Changing a nanobody against an AMIN domain-containing protein

The target was an AMIN domain-containing protein from Betaproteobacteria: MTIRSAFAFAAALALPLASHAADPVKIEIFLGGQLKQSVTLVGPNASARFTPHEMPDTTLELRLIAPEPVILEMKETAGQGAGSEAIGRIKLVSAGSSVAVADIKGNRFHNPYVLVRKD

The starting nanobody, numbered sequentially along its chain, was: EVQLVESGGGLVQPGGSLRLSCAASGFTISDYNMSWVRQAPGKGLEWIGRIEDDGKTYYNPSLKSLVTISRDNSKNTLYLQMNSLRAEDTATYYCARMVYESGYASFIWGQGTTVTVSS

A model of the two together, with the target as the first chain:
């Protein structure tokens, strides 16, 4: 039956290339154990810039430098004027991996965020 | 093999004090920055503080009056002294060693010890 052959061929075409898009990287950002932001980044150099929950004077930017292993760059701009910016680079090799930004060498972050990879 | 084993958790009454230990093997703790982090039930991770390889300590400003980090290099052991404990200090407490590779921070974690503050 020619119809059954057509279904098998069509099903195979529906799967391959669409399923190979870059996997999303999901990051949760905590301060004091409270979730301040969830971020999803797809593909190299994807970035997000946001004001974390209940922190109106703070802007965070999270950029995916590399998706495998996950390497992130995080920038904090907090308050006004000079010295308001901090930047750190973070490697999160698997789901559940975490980094406290206060522990990054040379760190000038105003807040002791913890980043957790969820994917 | 690098290993971190926390101990000293248990039940304590409000207002009480407790000292947690983190025994390290496979490396010398005074060669690394060492940190304490906690997770209360239903909450995200919260950075407590660190002791640097030179012995200098840094604390989360919200916890600074409640905690003291120290180490005994002859026992290769990190300590967290907690005082004036409250119900909200109920959490699993983890020690961590920072791994710093080519400008990227990541952590090696212990398995955690649970502190319950309850009447």
């Amino acid at each position: 039956m020619t119809i059954r052959s057509a279904f098998a061929f069509a099903a195979a075409l529906a799967l391959p290339l669409a399923s190979h898009a870059a996997d999303p990287v999901k990051i949760e950002i905590f301060l004091g154990g409270q979730l301040k932001q969830s971020v999803t980044l797809v593909g190299p150099n994807a970035s997000a810039r946001f004001t974390p929950h209940e922190m109106p004077d703070t802007t965070l930017e999270l950029r995916l430098i590399a998706p495998e292993p996950v390497i992130l760059e995080m920038k904090e701009t907090a308050g006004q004027g000079a010295g308001s910016e901090a930047i750190g680079r973070i490697k999160l090799v698997s789901a559940g991996s975490s980094v406290a930004v206060a522990d990054i060498k040379g760190n000038r972050f105003h807040n002791p965020y913890v980043l957790v990879r969820k994917d | 093999e690098v290993q971190l084993v926390e101990s000293g958790g248990g039940l304590v009454q409000p207002g009480g004090s407790l000292r947690l230990s983190c025994a390290a093997s496979g490396f010398t703790i005074s060669d690394y920055n060492m940190s304490w982090v906690r997770q209360a039930p239903g909450k995200g991770l919260e950075w407590i503080g660190r002791i640097e390889d030179d012995g200098k300590t840094y604390y989360n400003p919200s916890l600074k009056s409640l905690v003291t980090i120290s180490r005994d290099n002859s026992k290769n052991t990190l300590y967290l002294q907690m005082n004036s404990l409250r119900a909200e200090d109920t959490a699993t407490y983890y020690c961590a060693r920072m791994v710093y590779e080519s400008g990227y921070a990541s952590f090696i974690w212990g398995q955690g010890t649970t502190v319950t503050v309850s009447s």

All structures and binding outcomes here were predicted by computer rather than measured.

The first variant made the change D54N in the nanobody's CDR2, where the aspartate had no steady contact with the target. Predicted binding was about the same, and the starting design remained the template. The asparagine found no partner either, which probably explains why removing the charge mattered little.

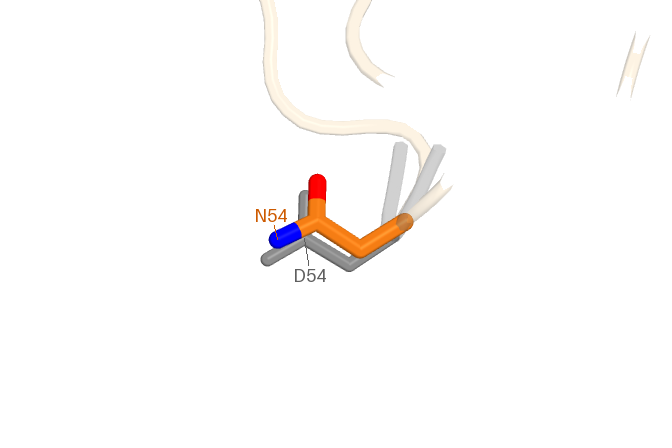
D54N, with the old side chain in gray and the new in orange; target residues, blue in other close-ups, are too distant to be drawn. The close-ups each come from a single predicted structure, whose polar contacts are dashed; only those that persist from model to model count as bonds in the text.

Y104D and S106E came together in CDR3. Y104 had rested against target I71 and R89, while S106 had grazed target K91 and V99. The pair was computed to be neutral and was set aside. D104 lay against target K91 and E106 brushed target V93. Binder E101 lost its salt bridge to K91, and binder A105 its backbone hydrogen bonds to R89 and K91. The contacts do not explain why these losses were tolerated.

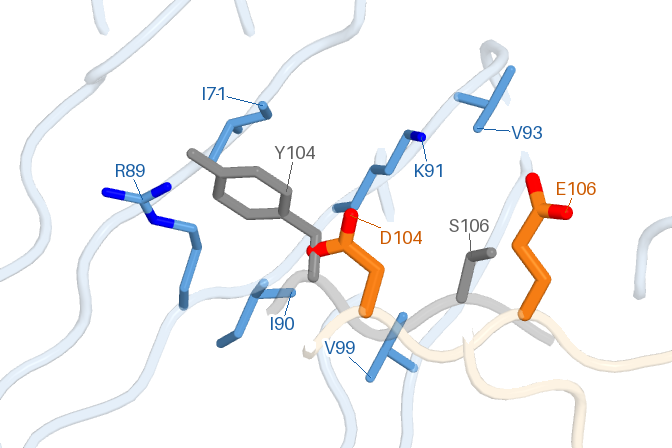
Y104D and S106E with target I71, R89, K91, V93 and V99.

M98I changed a CDR3 methionine that lay against target D103. This variant was a far better predicted binder and became the template. The isoleucine still touched D103, while binder Y100 gained a hydrogen bond to the D103 backbone and binder A105 lost its bond to target R89. A stiffer, branched side chain may have settled the loop against the short helix carrying D103.

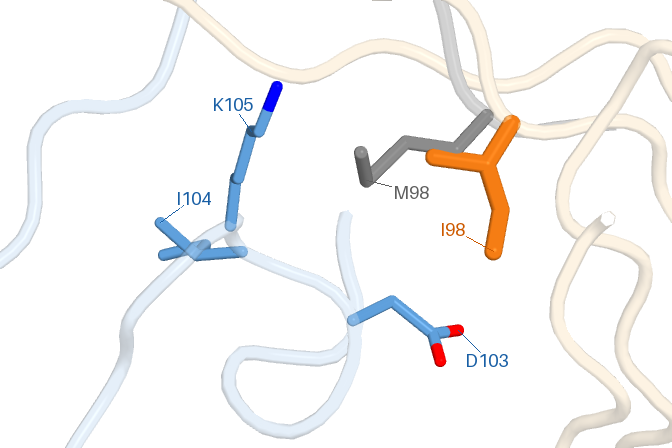
M98I with target D103, I104 and K105.

E101D shortened the CDR3 side chain that formed a salt bridge with target K91. The prediction hardly moved, so the template kept its glutamate. Aspartate made the same bridge, and binder A105 regained its backbone bond to target R89. Either acid seemed able to reach the flexible lysine.

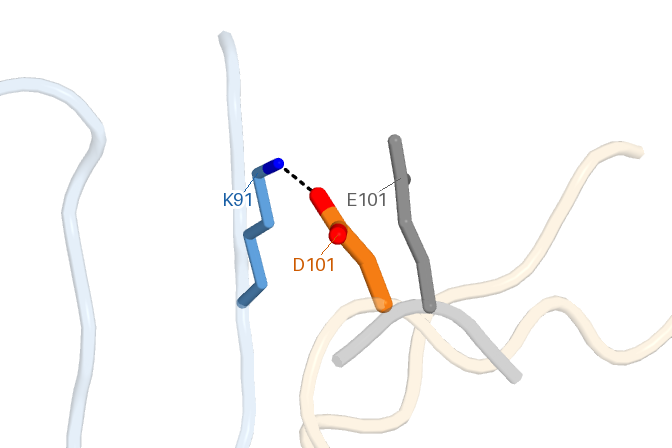
E101D with target K91.

F107M replaced a CDR3 ring that touched target V99, A100 and D103. The change was computed to be favorable and was carried forward. Methionine sat against V99, and the backbone bond between binder A105 and target R89 returned. That bond had also returned with E101D, to no benefit, so an easier fit of the flexible side chain is the likelier reason.

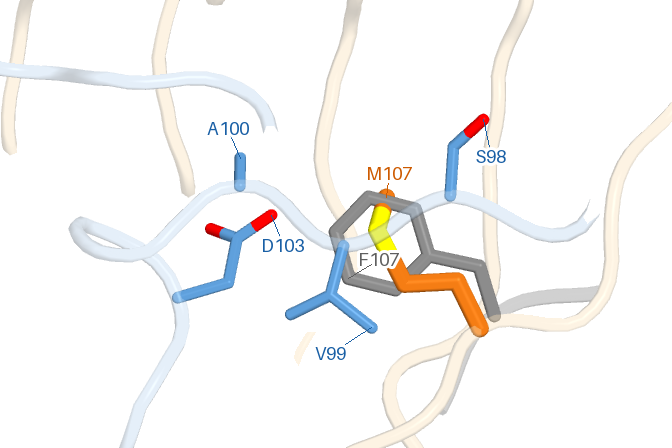
F107M with target S98, V99, A100 and D103.

The next variant combined Y100H and A105G in CDR3. Y100 had hydrogen-bonded to the backbone of target D103 and leaned on target I104 and K105. A105 had touched I104 and paired its backbone with target R89 and K91. The result was a poorer predicted binder, and neither change was kept. Histidine retained only the K105 contact, while glycine lost the pairing and merely skimmed target K91 and V99. Glycine's flexibility may have loosened the loop, though either change could have been responsible.

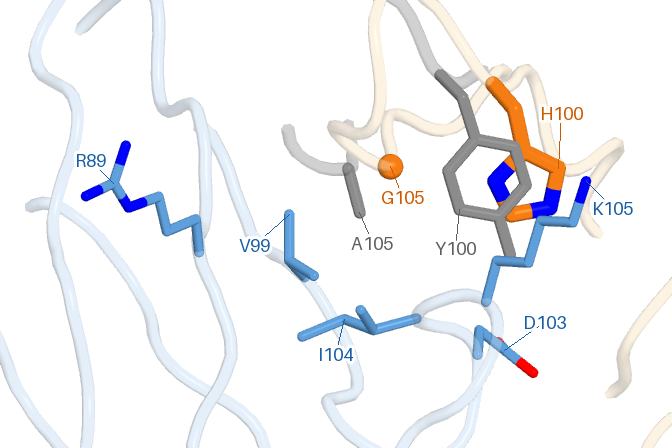
Y100H and A105G with target R89, V99, D103, I104 and K105.

N33D, at a CDR1 position with no steady target contact, was tried with A105V, at the alanine that paired with the target strand and touched target I104. Together they were computed to be favorable, and both entered the template. D33 formed a salt bridge with target K105, and valine kept the alanine's contacts. Binder E52 also met K105, while binder R50 lost its salt bridge to target D103 and binder Y100 left I104. An acid facing the lysine is a plausible source of the gain, but this variant alone could not separate the changes.

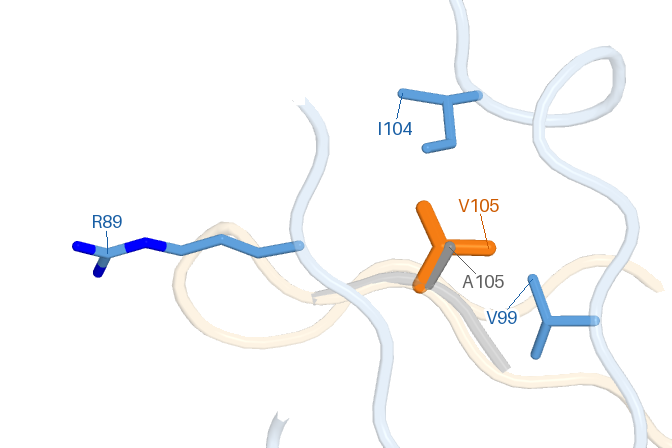
A105V with target R89, V99 and I104.

R50L removed a CDR2 arginine that hydrogen-bonded to the backbone of target A102. Predicted binding was poorer, so arginine stayed. Leucine rested on target D103, which binder W47 no longer packed against. Binder E52 traded packing for a salt bridge with target K105, and binder Y100 returned to target I104. Leucine's side chain cannot donate a hydrogen bond, and the lost link to A102 probably outweighed these gains.

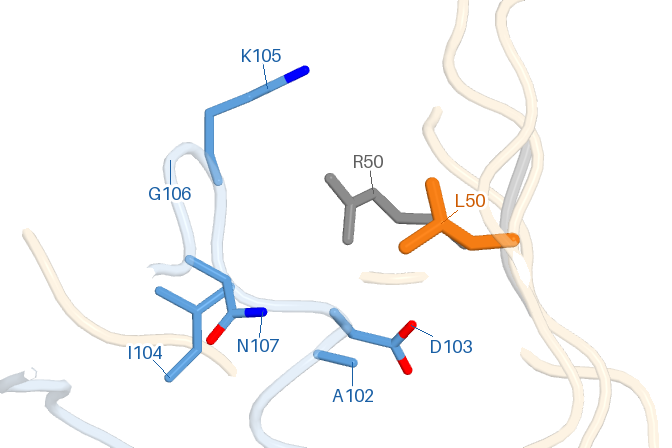
R50L with target residues A102 through N107.

I98E and M107A altered two CDR3 residues, both touching target D103, with M107 also against target V99. This variant was a far poorer predicted binder and was dropped. E98 still touched D103, bringing like charges together, and alanine only just reached target S98 and V99. Binder R50 regained its bridge to D103, and binder E52 slipped off target K105. Repulsion and lost packing are both likely causes, in unknown shares.

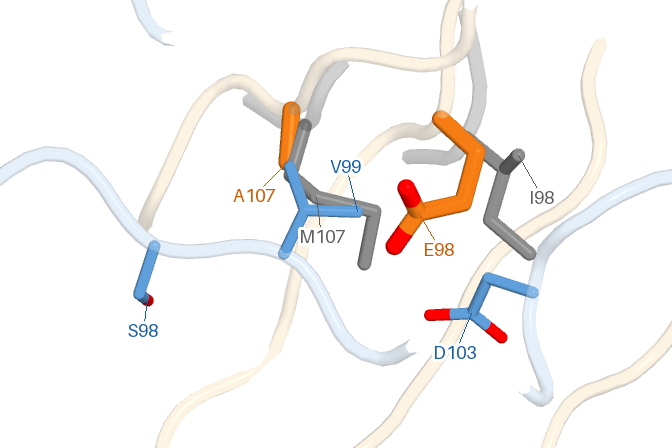
I98E and M107A with target S98, V99 and D103.

Y104E exchanged the CDR3 tyrosine lying on target I71 and R89. It made no real difference to the prediction and was not adopted. Glutamate lay against the same residues, suggesting that this contact did not need an aromatic ring.

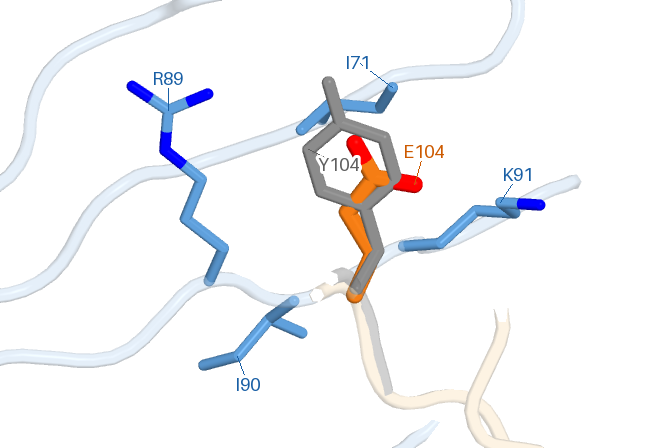
Y104E with target I71, R89, I90 and K91.

S35P replaced a CDR1 serine that hydrogen-bonded to target D103. The change was computed to be unfavorable, leaving the template as it was. Proline touched D103 without bonding to it, while binder R50 regained its bridge to D103 and binder E52 lost contact with target K105. The aspartate probably benefited from the hydroxyl, and proline may also have strained the nanobody's backbone.

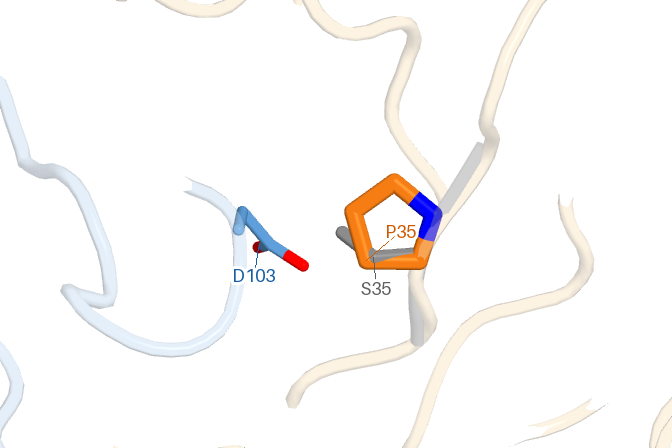
S35P with target D103.

Y100M changed the tyrosine that by now bonded to the backbones of target D103 and K105 and rested against K105. The variant was a comparable predicted binder, and tyrosine was retained. Methionine made only glancing contact with target I104, so the tyrosine's bonds appeared dispensable. This hints that glycine caused the earlier setback with Y100H and A105G, although histidine was never tested alone.

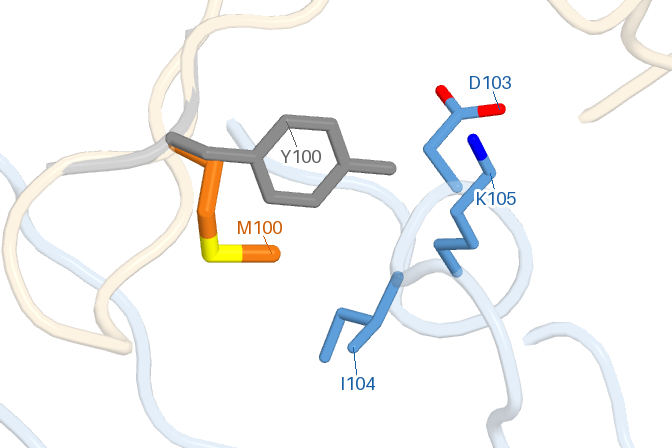
Y100M with target D103, I104 and K105.

D33I and S106A were then paired. D33 had formed the salt bridge to target K105, and S106 had sat against target K91. The combination was computed to be unfavorable and was discarded. Isoleucine touched K105 with no charge to offer, and alanine grazed target K91 and V99. Binder Y100 and M107 lost their packing against target K105 and D103, respectively, and binder W109 lost a hydrogen bond to the backbone of target S98. The missing salt bridge is a likely cause, though S106A may have contributed.

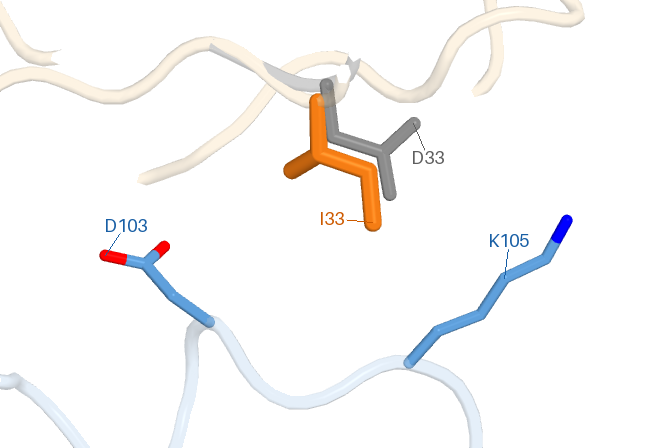
D33I with target D103 and K105.

V105F enlarged the CDR3 residue that touched target I104 and paired its backbone with target R89 and K91. Predicted binding held level, so valine stayed. Phenylalanine kept these contacts and also reached target V99 and D103, and binder M107 picked up target A100. However, binder E52 and Y100 stopped packing against target K105, and Y100 lost its bond to D103. The gains and losses may have cancelled.

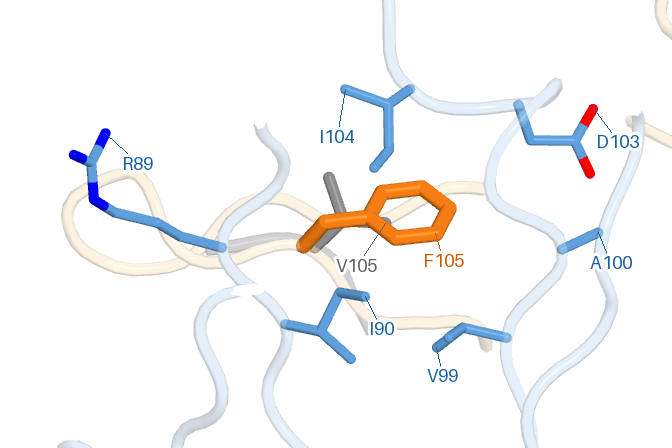
V105F with target R89, V99, A100, D103 and I104.

V105A returned that same valine, beside target I104, to the original alanine. This too was computed to be neutral, and the template was unchanged. The backbone pairing survived without the I104 contact, which points to N33D as the useful half of the earlier pair. Binder Y100, M107 and W109 lost the same contacts as with D33I and S106A, so those losses alone probably did not explain that setback.

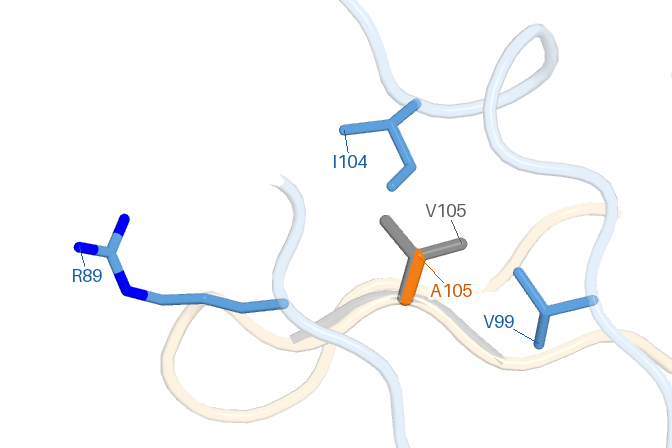
V105A with target R89, V99 and I104.

G103A added a methyl group to a CDR3 glycine in faint contact with target R89. The variant was neither a better nor a poorer predicted binder and was not kept. Alanine touched R89 just as lightly, suggesting a position at the edge of the interface.

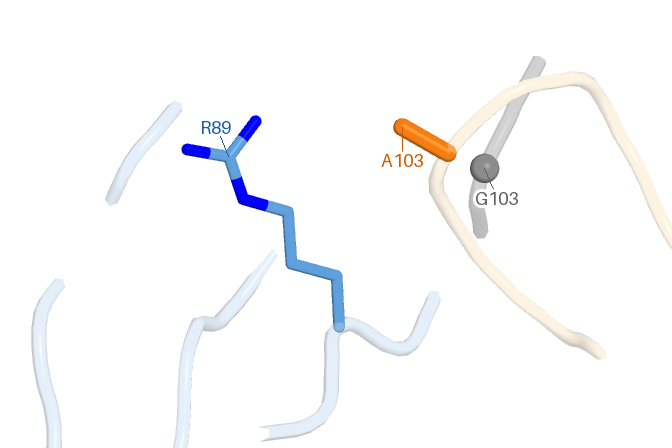
G103A with target R89.

The best design carried N33D, M98I, A105V and F107M. It was a far better predicted binder than the start, with a confidently modelled interface: EVQLVESGGGLVQPGGSLRLSCAASGFTISDYDMSWVRQAPGKGLEWIGRIEDDGKTYYNPSLKSLVTISRDNSKNTLYLQMNSLRAEDTATYYCARIVYESGYVSMIWGQGTTVTVSS

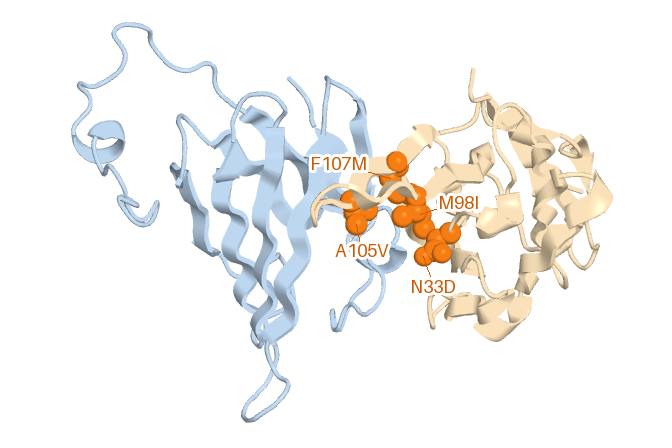
The final complex, with the target in pale blue, the nanobody in pale orange and the side chains that differ from the start as orange spheres.

Overall, the predictions favored a binder that surrounds the target's short helix at A102 and D103 with hydrogen-bond donors and uncharged packing. Binder S35, W47 and R50 supplied the donors, while a branched isoleucine at 98 and a flexible methionine at 107 supplied packing. An acid at binder position 33, facing target K105, also appeared to be favored. Binder position 105 paired its backbone with the target strand at R89 and K91 and accepted alanine, valine or phenylalanine. Framework residues 43 to 47 and W109 extended the interface but were never varied, and binder positions 54, 100, 101, 103 and 104 tolerated the single changes tried.

The predictions disfavored replacing the binder's donors with proline at 35 or leucine at 50. On the less certain evidence of paired changes, they also argued against an acid at 98 beside target D103, a very small side chain at 107, glycine at 105 and loss of the charge at 33.